Client: My target is an M48 family metallopeptidase from an unclassified Pseudoclavibacter, possibly just one domain: MVTQRGARDELLQVDDLVCVLRRRPVRRVSLRVGRVGGAPQSALGAFSSVVLTAPAGMREFELRRFVRTNRSWIDRCLAEERRRDIAVPQLDWSEEQIAWAKARLAELVPALIASWTRRLDLPRPTWTPRLMRTRWGSCTPATRRIRFSLELARYDDAFVEYVVVHELVHLRVHNHGAEFQAMMSAALPAWRRLRAALGHPRADMLAPGGRECRAQEPA

The starting design is a 68-residue minibinder: MLRLRVRPDPRFSGRGEVVTVEITGPPEEERKLPSLLRALYRQGYEVESESVRRTPREVRLRVRLRRR

Structure prediction before any mutation:
Amino acid sequence: MVTQRGARDELLQVDDLVCVLRRRPVRRVSLRVGRVGGAPQSALGAFSSVVLTAPAGMREFELRRFVRTNRSWIDRCLAEERRRDIAVPQLDWSEEQIAWAKARLAELVPALIASWTRRLDLPRPTWTPRLMRTRWGSCTPATRRIRFSLELARYDDAFVEYVVVHELVHLRVHNHGAEFQAMMSAALPAWRRLRAALGHPRADMLAPGGRECRAQEPA
Amino acid sequence: MLRLRVRPDPRFSGRGEVVTVEITGPPEEERKLPSLLRALYRQGYEVESESVRRTPREVRLRVRLRRR
């Protein structure tokens, strides 16, 4: 089970390293470093990816020894994670870039809307691409209008689909409560991972041509 | 032992991750907070703001962190 809402992770600091400690009914302590599937592994996900899962009775000095024994491996994993955590370049959004992004959304979004409105038994909305800086999309349910960020066009098809489904569900459910979450989980079981990844965009999430919003030269 | 909770409203900007975290523990654990903050800085985070609240039963640090 279940909910991590309101729960607090324990912190274990070993020398200059901050780890998240989780006590579980397991035989052996284990250690994970980095993101899994582009998503953080813990409540500290924004700033620490070192997570220990340990037996309930394992004493703190044993945990500290375990971390110290594995420290060089941990450091290598953290360094590798930082190298892969390459930011998506900011665009000036020239006319050419806007045209590319609009064309990509026009290529993907109509079929996704057609398919998902049928599958979820939702009315068909109108949609427009927009230059948006703070959101991936928005929905005005009263008028059935959806907007998608031009920035979204830069990302792999899976992320585009996630945002399309997210905004379509808002035609019926106007908040992010339990009903919203149930609909999203039924439609896209991995939706939480996709949401988490979009909260911390990286270059490896981009579609071909998405880095600069132009056609890529063939390999 | 210090414990951590992420506040419910982290911000997303598309430029990087900023999160508000709440770190709590018994009052004697306050001596660990300076070392903890230095360790977070070495792990690639910048403390944008912090506040400390103290009661006889608890020390509470609220900190906004940004990935460097």

Where does it sit?

Consultant: All structures and outcomes here are computed predictions, none confirmed by experiment. The binder's first strand pairs with a target strand, its L2 and L4 making backbone hydrogen bonds to target L11 and D9. Its helix lies along target Q13 and D16 to V18, while hydrophobic binder side chains gather around target L11, V18 and F47.

Client: What does the loop edit G16K do?

Consultant: It is predicted to be beneficial, and joins the parent sequence, the best design so far. Glycine has no stable contact, whereas lysine rests against target L44. The binder also shifts, taking its R67 away from the like charge of target R82. Either change may contribute.

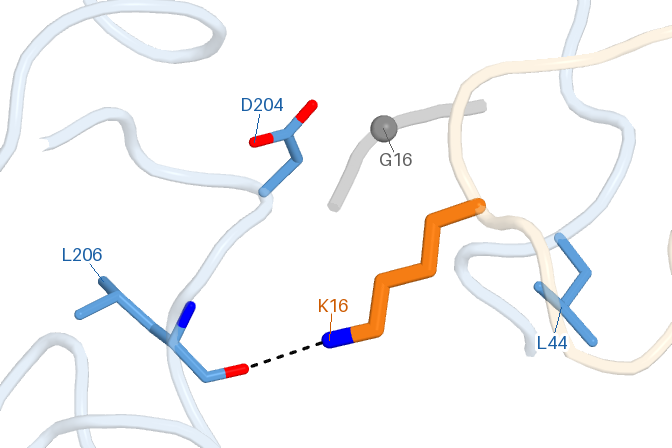
G16K near target L44, D204 and L206, with the old residue gray, the new orange and the target's residues blue. The close-ups each come from a single predicted structure, whose polar contacts are dashed; the text goes by what most predictions agree on, which may be fewer bonds.

Client: And E17F+L40R, in the loop and helix?

Consultant: That pair is predicted to be very harmful. Binder E17 has no lasting contact, but L40 nestles against target V18 and F47, and the variant cannot be placed reliably. Burying a charge in that hydrophobic patch is a plausible cause, though neither edit is isolated.

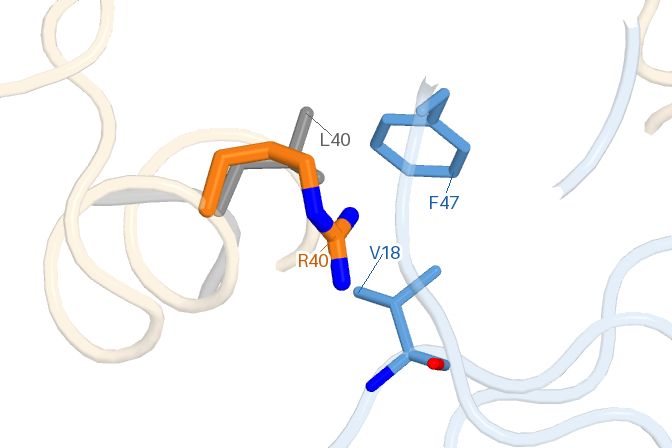
L40R overlaid on the parent's pose, beside target V18 and F47.

Client: What about K16A+G44A, both in loops?

Consultant: The prediction is strongly deleterious, with no dependable binding arrangement. Binder K16 loses the long side chain that meets target L44. Binder G44 only grazes target R82, but might need a backbone shape that alanine disfavors.

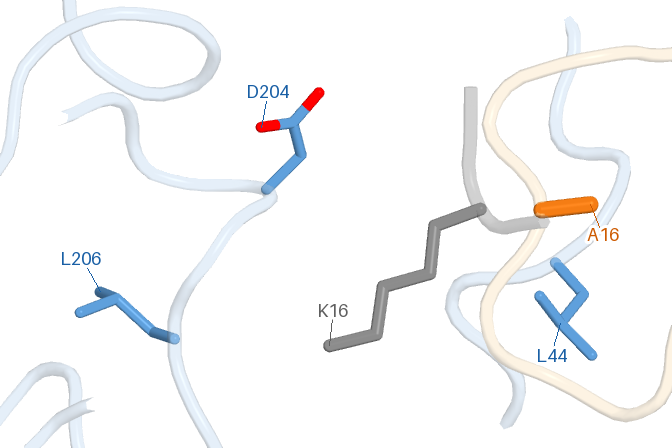
K16A overlaid near target L44, D204 and L206.

Client: How does S35E fare in the helix?

Consultant: It is predicted to be harmful. Serine hydrogen-bonds to target Q13, and with glutamate the binder's placement becomes uncertain. A longer, charged side chain probably fits that close polar contact poorly.

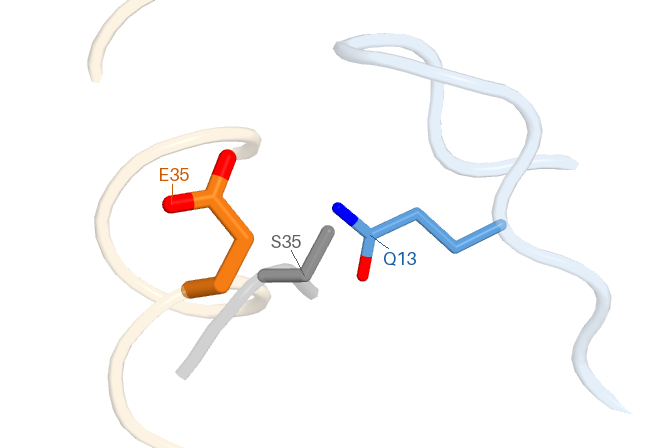
S35E beside target Q13.

Client: The next trial is R3I+Y45M+R68P, in the first strand, third strand and tail.

Consultant: Together they are predicted to be highly deleterious, leaving no clear pose. Binder R3 lies across target R8, D9 and E10, while Y45 meets target F47 and hydrogen-bonds to the S48 backbone. Binder R68 has no regular partner. Losing tyrosine's ring and hydroxyl could matter, but the effects cannot be separated.

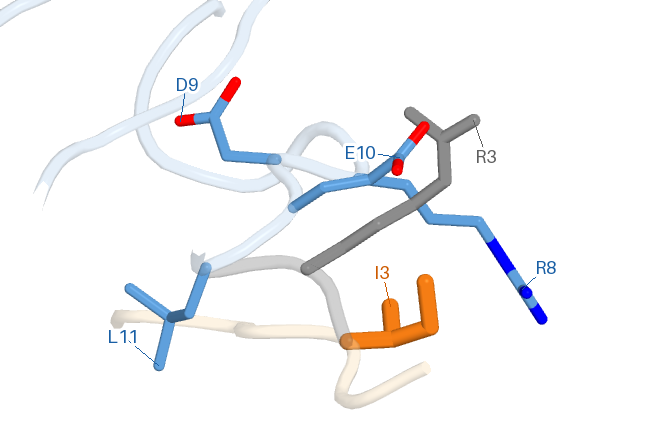
R3I with target R8, D9, E10 and L11.

Client: And the loop edits S13R+K16G+E17D?

Consultant: These are predicted to be neutral, so the parent sequence stays. Binder positions 13 and 16 lose touch with target L44, which S13 only brushes anyway, while D17 gains contact with target A87. The changes may offset each other; lysine appears dispensable in this combination.

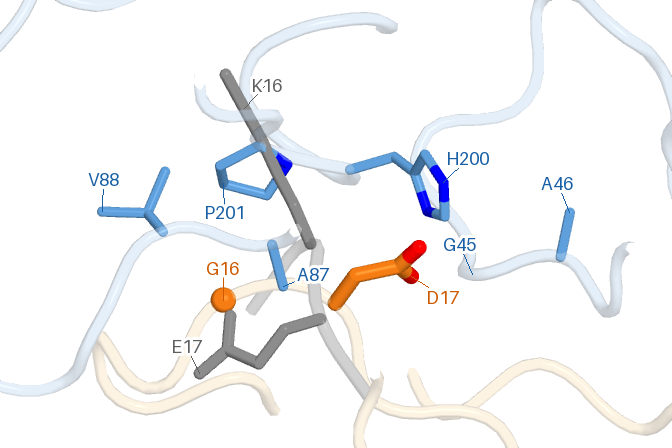
K16G and E17D near target G45, A46, A87 and H200.

Client: What happens with M1S+K16M, at the amino terminus and in the loop?

Consultant: A harmful effect is predicted, and the pose is unresolved. In the parent, binder M1 touches target E10 and K16 touches target L44. Shortening the first or removing the second's charge could be responsible.

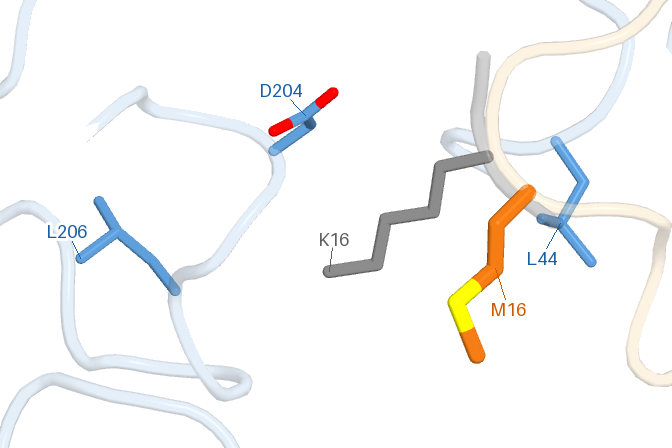
K16M overlaid near target L44, D204 and L206.

Client: How about V6W in the first strand?

Consultant: That is predicted to be deleterious. Valine fits against target G37 and F47, whereas the tryptophan variant finds no convincing placement. The space is probably too tight for so large a ring.

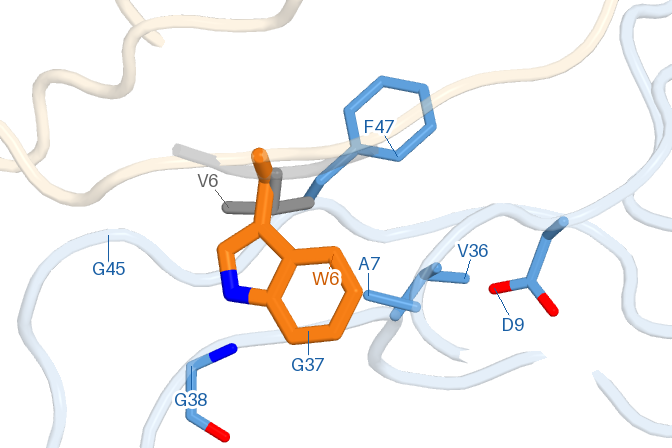
V6W overlaid among target V36, G37, G38 and F47.

Client: And L36S+Q43F+R67A, in the helix and fourth strand?

Consultant: This trial is predicted to be severely harmful, with no trustworthy pose. Binder L36 covers target L11 and V18; Q43 meets target L17 and hydrogen-bonds to the V18 backbone; R67 bonds to target S48 and forms a salt bridge with D85. Each replacement removes chemistry those contacts use, so none can be singled out.

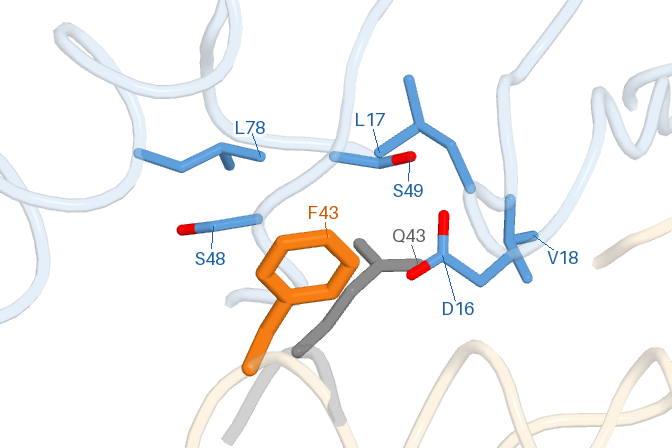
Q43F overlaid near target L17, V18 and S49.

Client: What of L36M+A39H+E58D, in those same elements?

Consultant: They are predicted to be strongly deleterious, and the docking becomes uncertain. Binder L36 sits against target L11 and V18, and A39 against target D16, while E58 has no consistent contact. Histidine might crowd the helix face, or methionine might fit it less well.

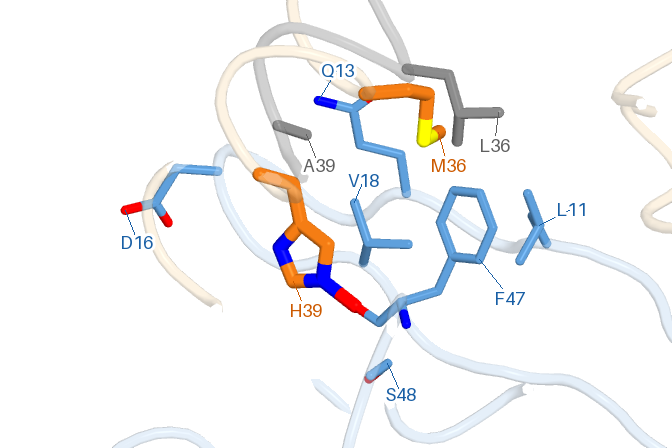
A39H and L36M with target L11, Q13, D16 and V18.

Client: Next is F12W+E17D+L36V, in the loop and helix.

Consultant: The combination is predicted to be helpful, and all three enter the parent sequence. Binder V36 keeps leucine's contact with target L11 but loses V18. Binder positions 12 and 17 have no stable contacts before or after, and a shift brings binder R67 near target R82 again. These contacts do not explain the gain.

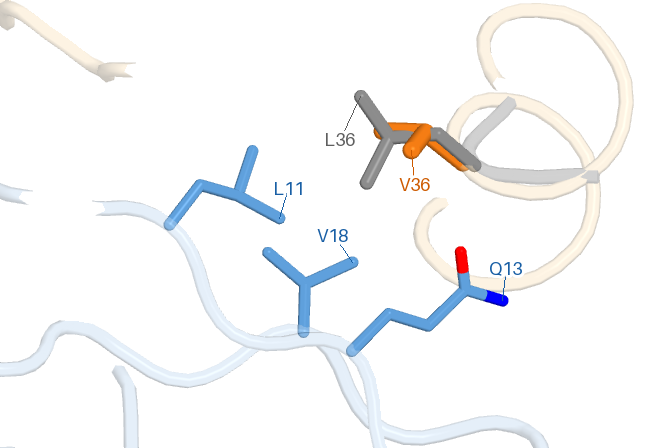
L36V beside target L11, Q13 and V18.

Client: What does R67E do in the fourth strand?

Consultant: It is predicted to be very harmful. Glutamate replaces arginine's like-charge encounter with target R82 by a salt bridge to target R35, yet binder L4 loses contact with target F47. An attractive charge pair may not make up for disturbed hydrophobic packing.

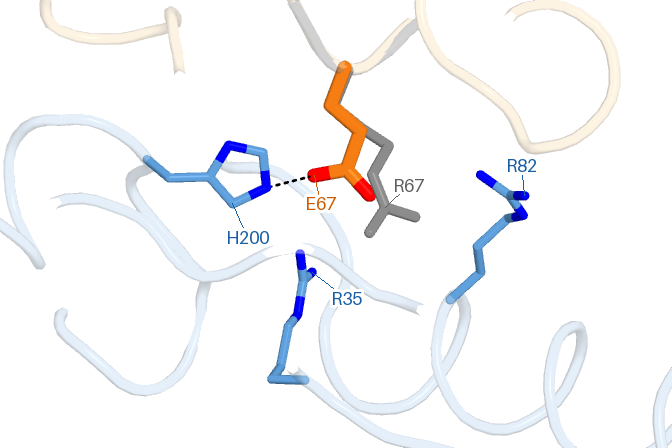
R67E with target R35, R82 and H200.

Client: And R3H+V21I, in the first and second strands?

Consultant: A beneficial effect is predicted, so both join the parent sequence. Histidine keeps contact with target R8 and D9 and adds E10. Isoleucine, one carbon larger, settles against target F47, which valine scarcely reaches. As the pose shifts, binder K16 gains a backbone hydrogen bond with target G45, and binder R60 and R67 escape the like charges of target R8 and R82. This trial alone cannot divide the credit.

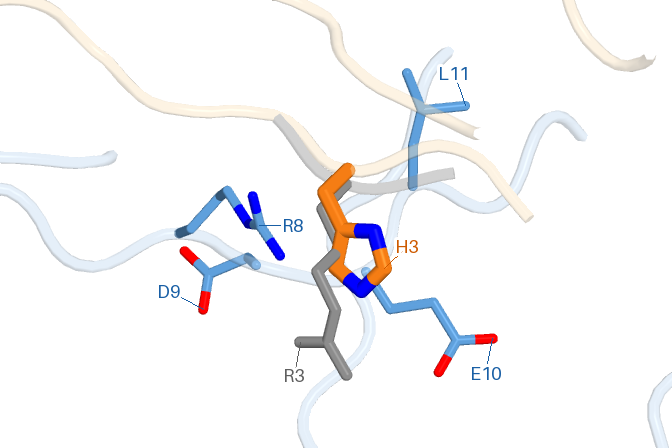
R3H beside target R8, D9, E10 and L11.

Client: How does R67Y fare?

Consultant: It is predicted to be deleterious. In the current parent, binder R67 forms a salt bridge with target E81, touches I86 and hydrogen-bonds to A43 and R202. Tyrosine instead leans on target R82. The binder moves, its Q43 gaining a hydrogen bond to target R82 while K16 and R68 lose theirs to target G45 and R82. Arginine's reach and polar tip seem better suited here.

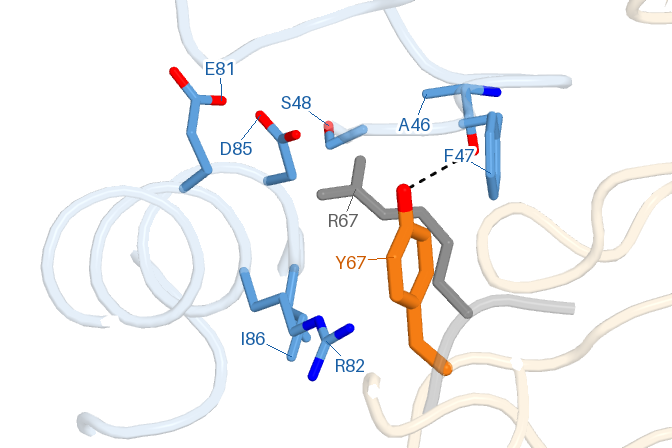
R67Y near target E81, R82, D85 and I86.

Client: What about Q43W in the helix?

Consultant: That edit is predicted to be highly harmful. Glutamine lies against target L17 and hydrogen-bonds to target S49 and the V18 backbone. With tryptophan, no reliable pose emerges, probably because the bulky ring cannot reproduce the amide's bonds.

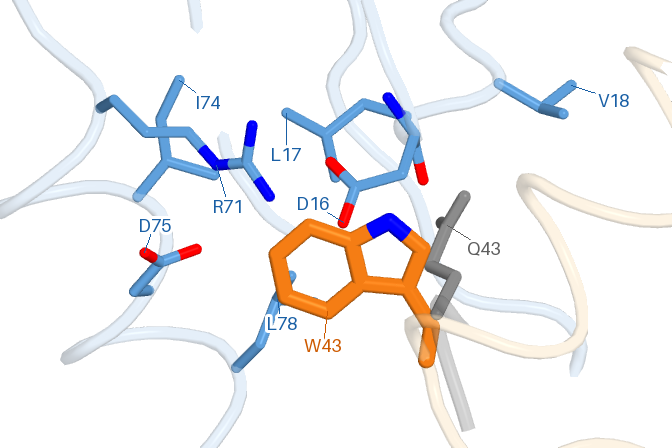
Q43W overlaid near target L17, V18, I74 and L78.

Client: And H3R in the first strand?

Consultant: The reversal is predicted to be deleterious. Arginine retains only target D9, losing R8 and E10, and binder R60 again approaches target R8. This isolates a benefit from histidine, perhaps a closer fit with less positive charge near target R8.

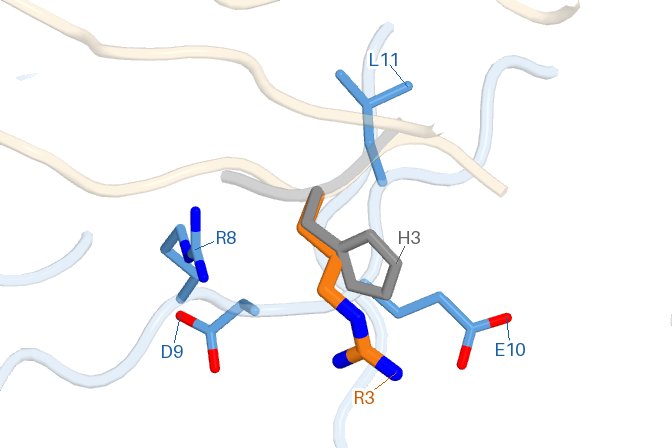
H3R with target R8, D9, E10 and L11.

Client: What comes of D17R+L65W, in the loop and fourth strand?

Consultant: The pair is predicted to be severely deleterious. Binder position 17 gives up a salt bridge with target R202 for contacts with A203 and D204. Binder W65 still touches target F47, but the pose shifts, and binder L4, K16 and V19 lose their respective contacts with target F47, G45 and A46. Either the charge reversal or the added bulk could displace them.

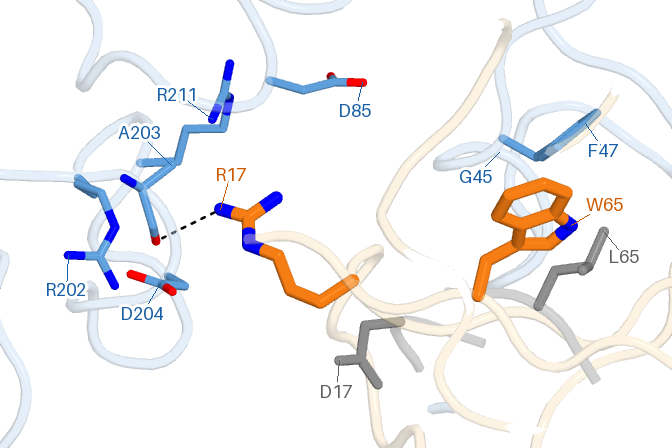
D17R and L65W with target F47, R202, A203 and D204.

Client: And D9I+L40Y, in the loop and helix?

Consultant: A very harmful result is predicted, without a credible placement. Binder D9 only skims target Q41, whereas L40 fits against target V18 and F47. The larger, more polar tyrosine is the likelier cause, although it is not tested alone.

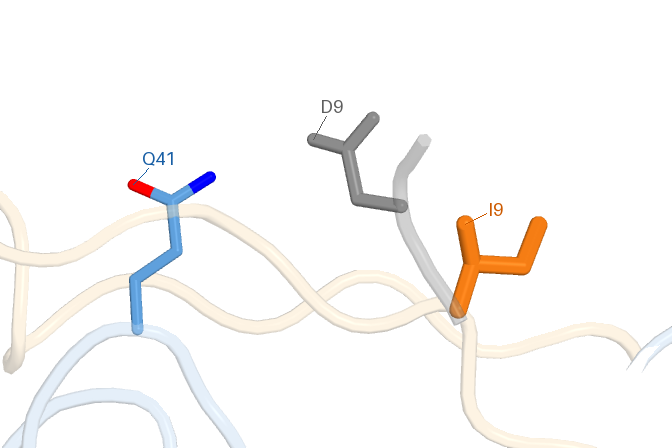
D9I overlaid beside target Q41.

Client: Which design is best overall?

Consultant: The one carrying R3H+F12W+G16K+E17D+V21I+L36V, predicted to be far better than the start, with a confidently modelled interface: MLHLRVRPDPRWSGRKDVVTIEITGPPEEERKLPSVLRALYRQGYEVESESVRRTPREVRLRVRLRRR

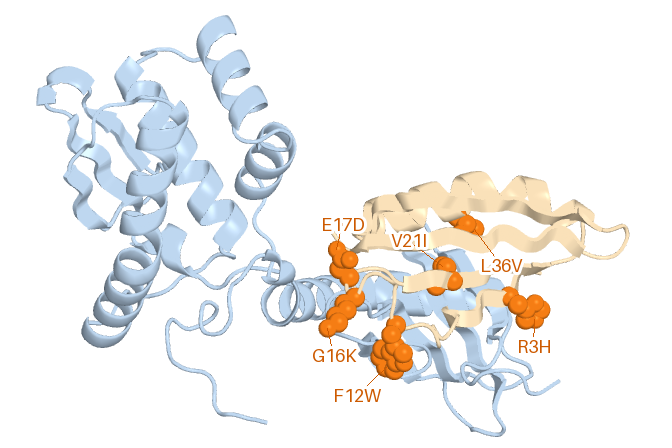
The whole final complex, with the target pale blue, the binder pale orange and side chains that differ from the start as orange spheres.

Client: So what does this target want from a binder?

Consultant: The predictions favor backbone pairing through binder L2 and L4, beside a closely fitted hydrophobic surface. Binder L4, V6, V19, I21, L40, Y45 and L65 surround target F47, while I23 and V36 cover target L11. Most of these are aliphatic side chains of modest size.

Around that core, they favor specific polar residues on the binder: histidine at 3 along target R8 to E10, serine at 35 for target Q13, glutamine at 43 for target V18 and S49, and arginine at 67 near target E81. Lysine at 16 helps in the starting design, and aspartate at 17 pairs with target R202, though its own contribution is not isolated.

They disfavor tryptophan at binder positions 6 and 43, glutamate at 35, and glutamate or tyrosine at 67. Less directly, from combined edits, they also argue against charge or extra bulk at 40 and a large ring at 65. A new salt bridge appears to be a poor trade if it loosens the packing around target F47.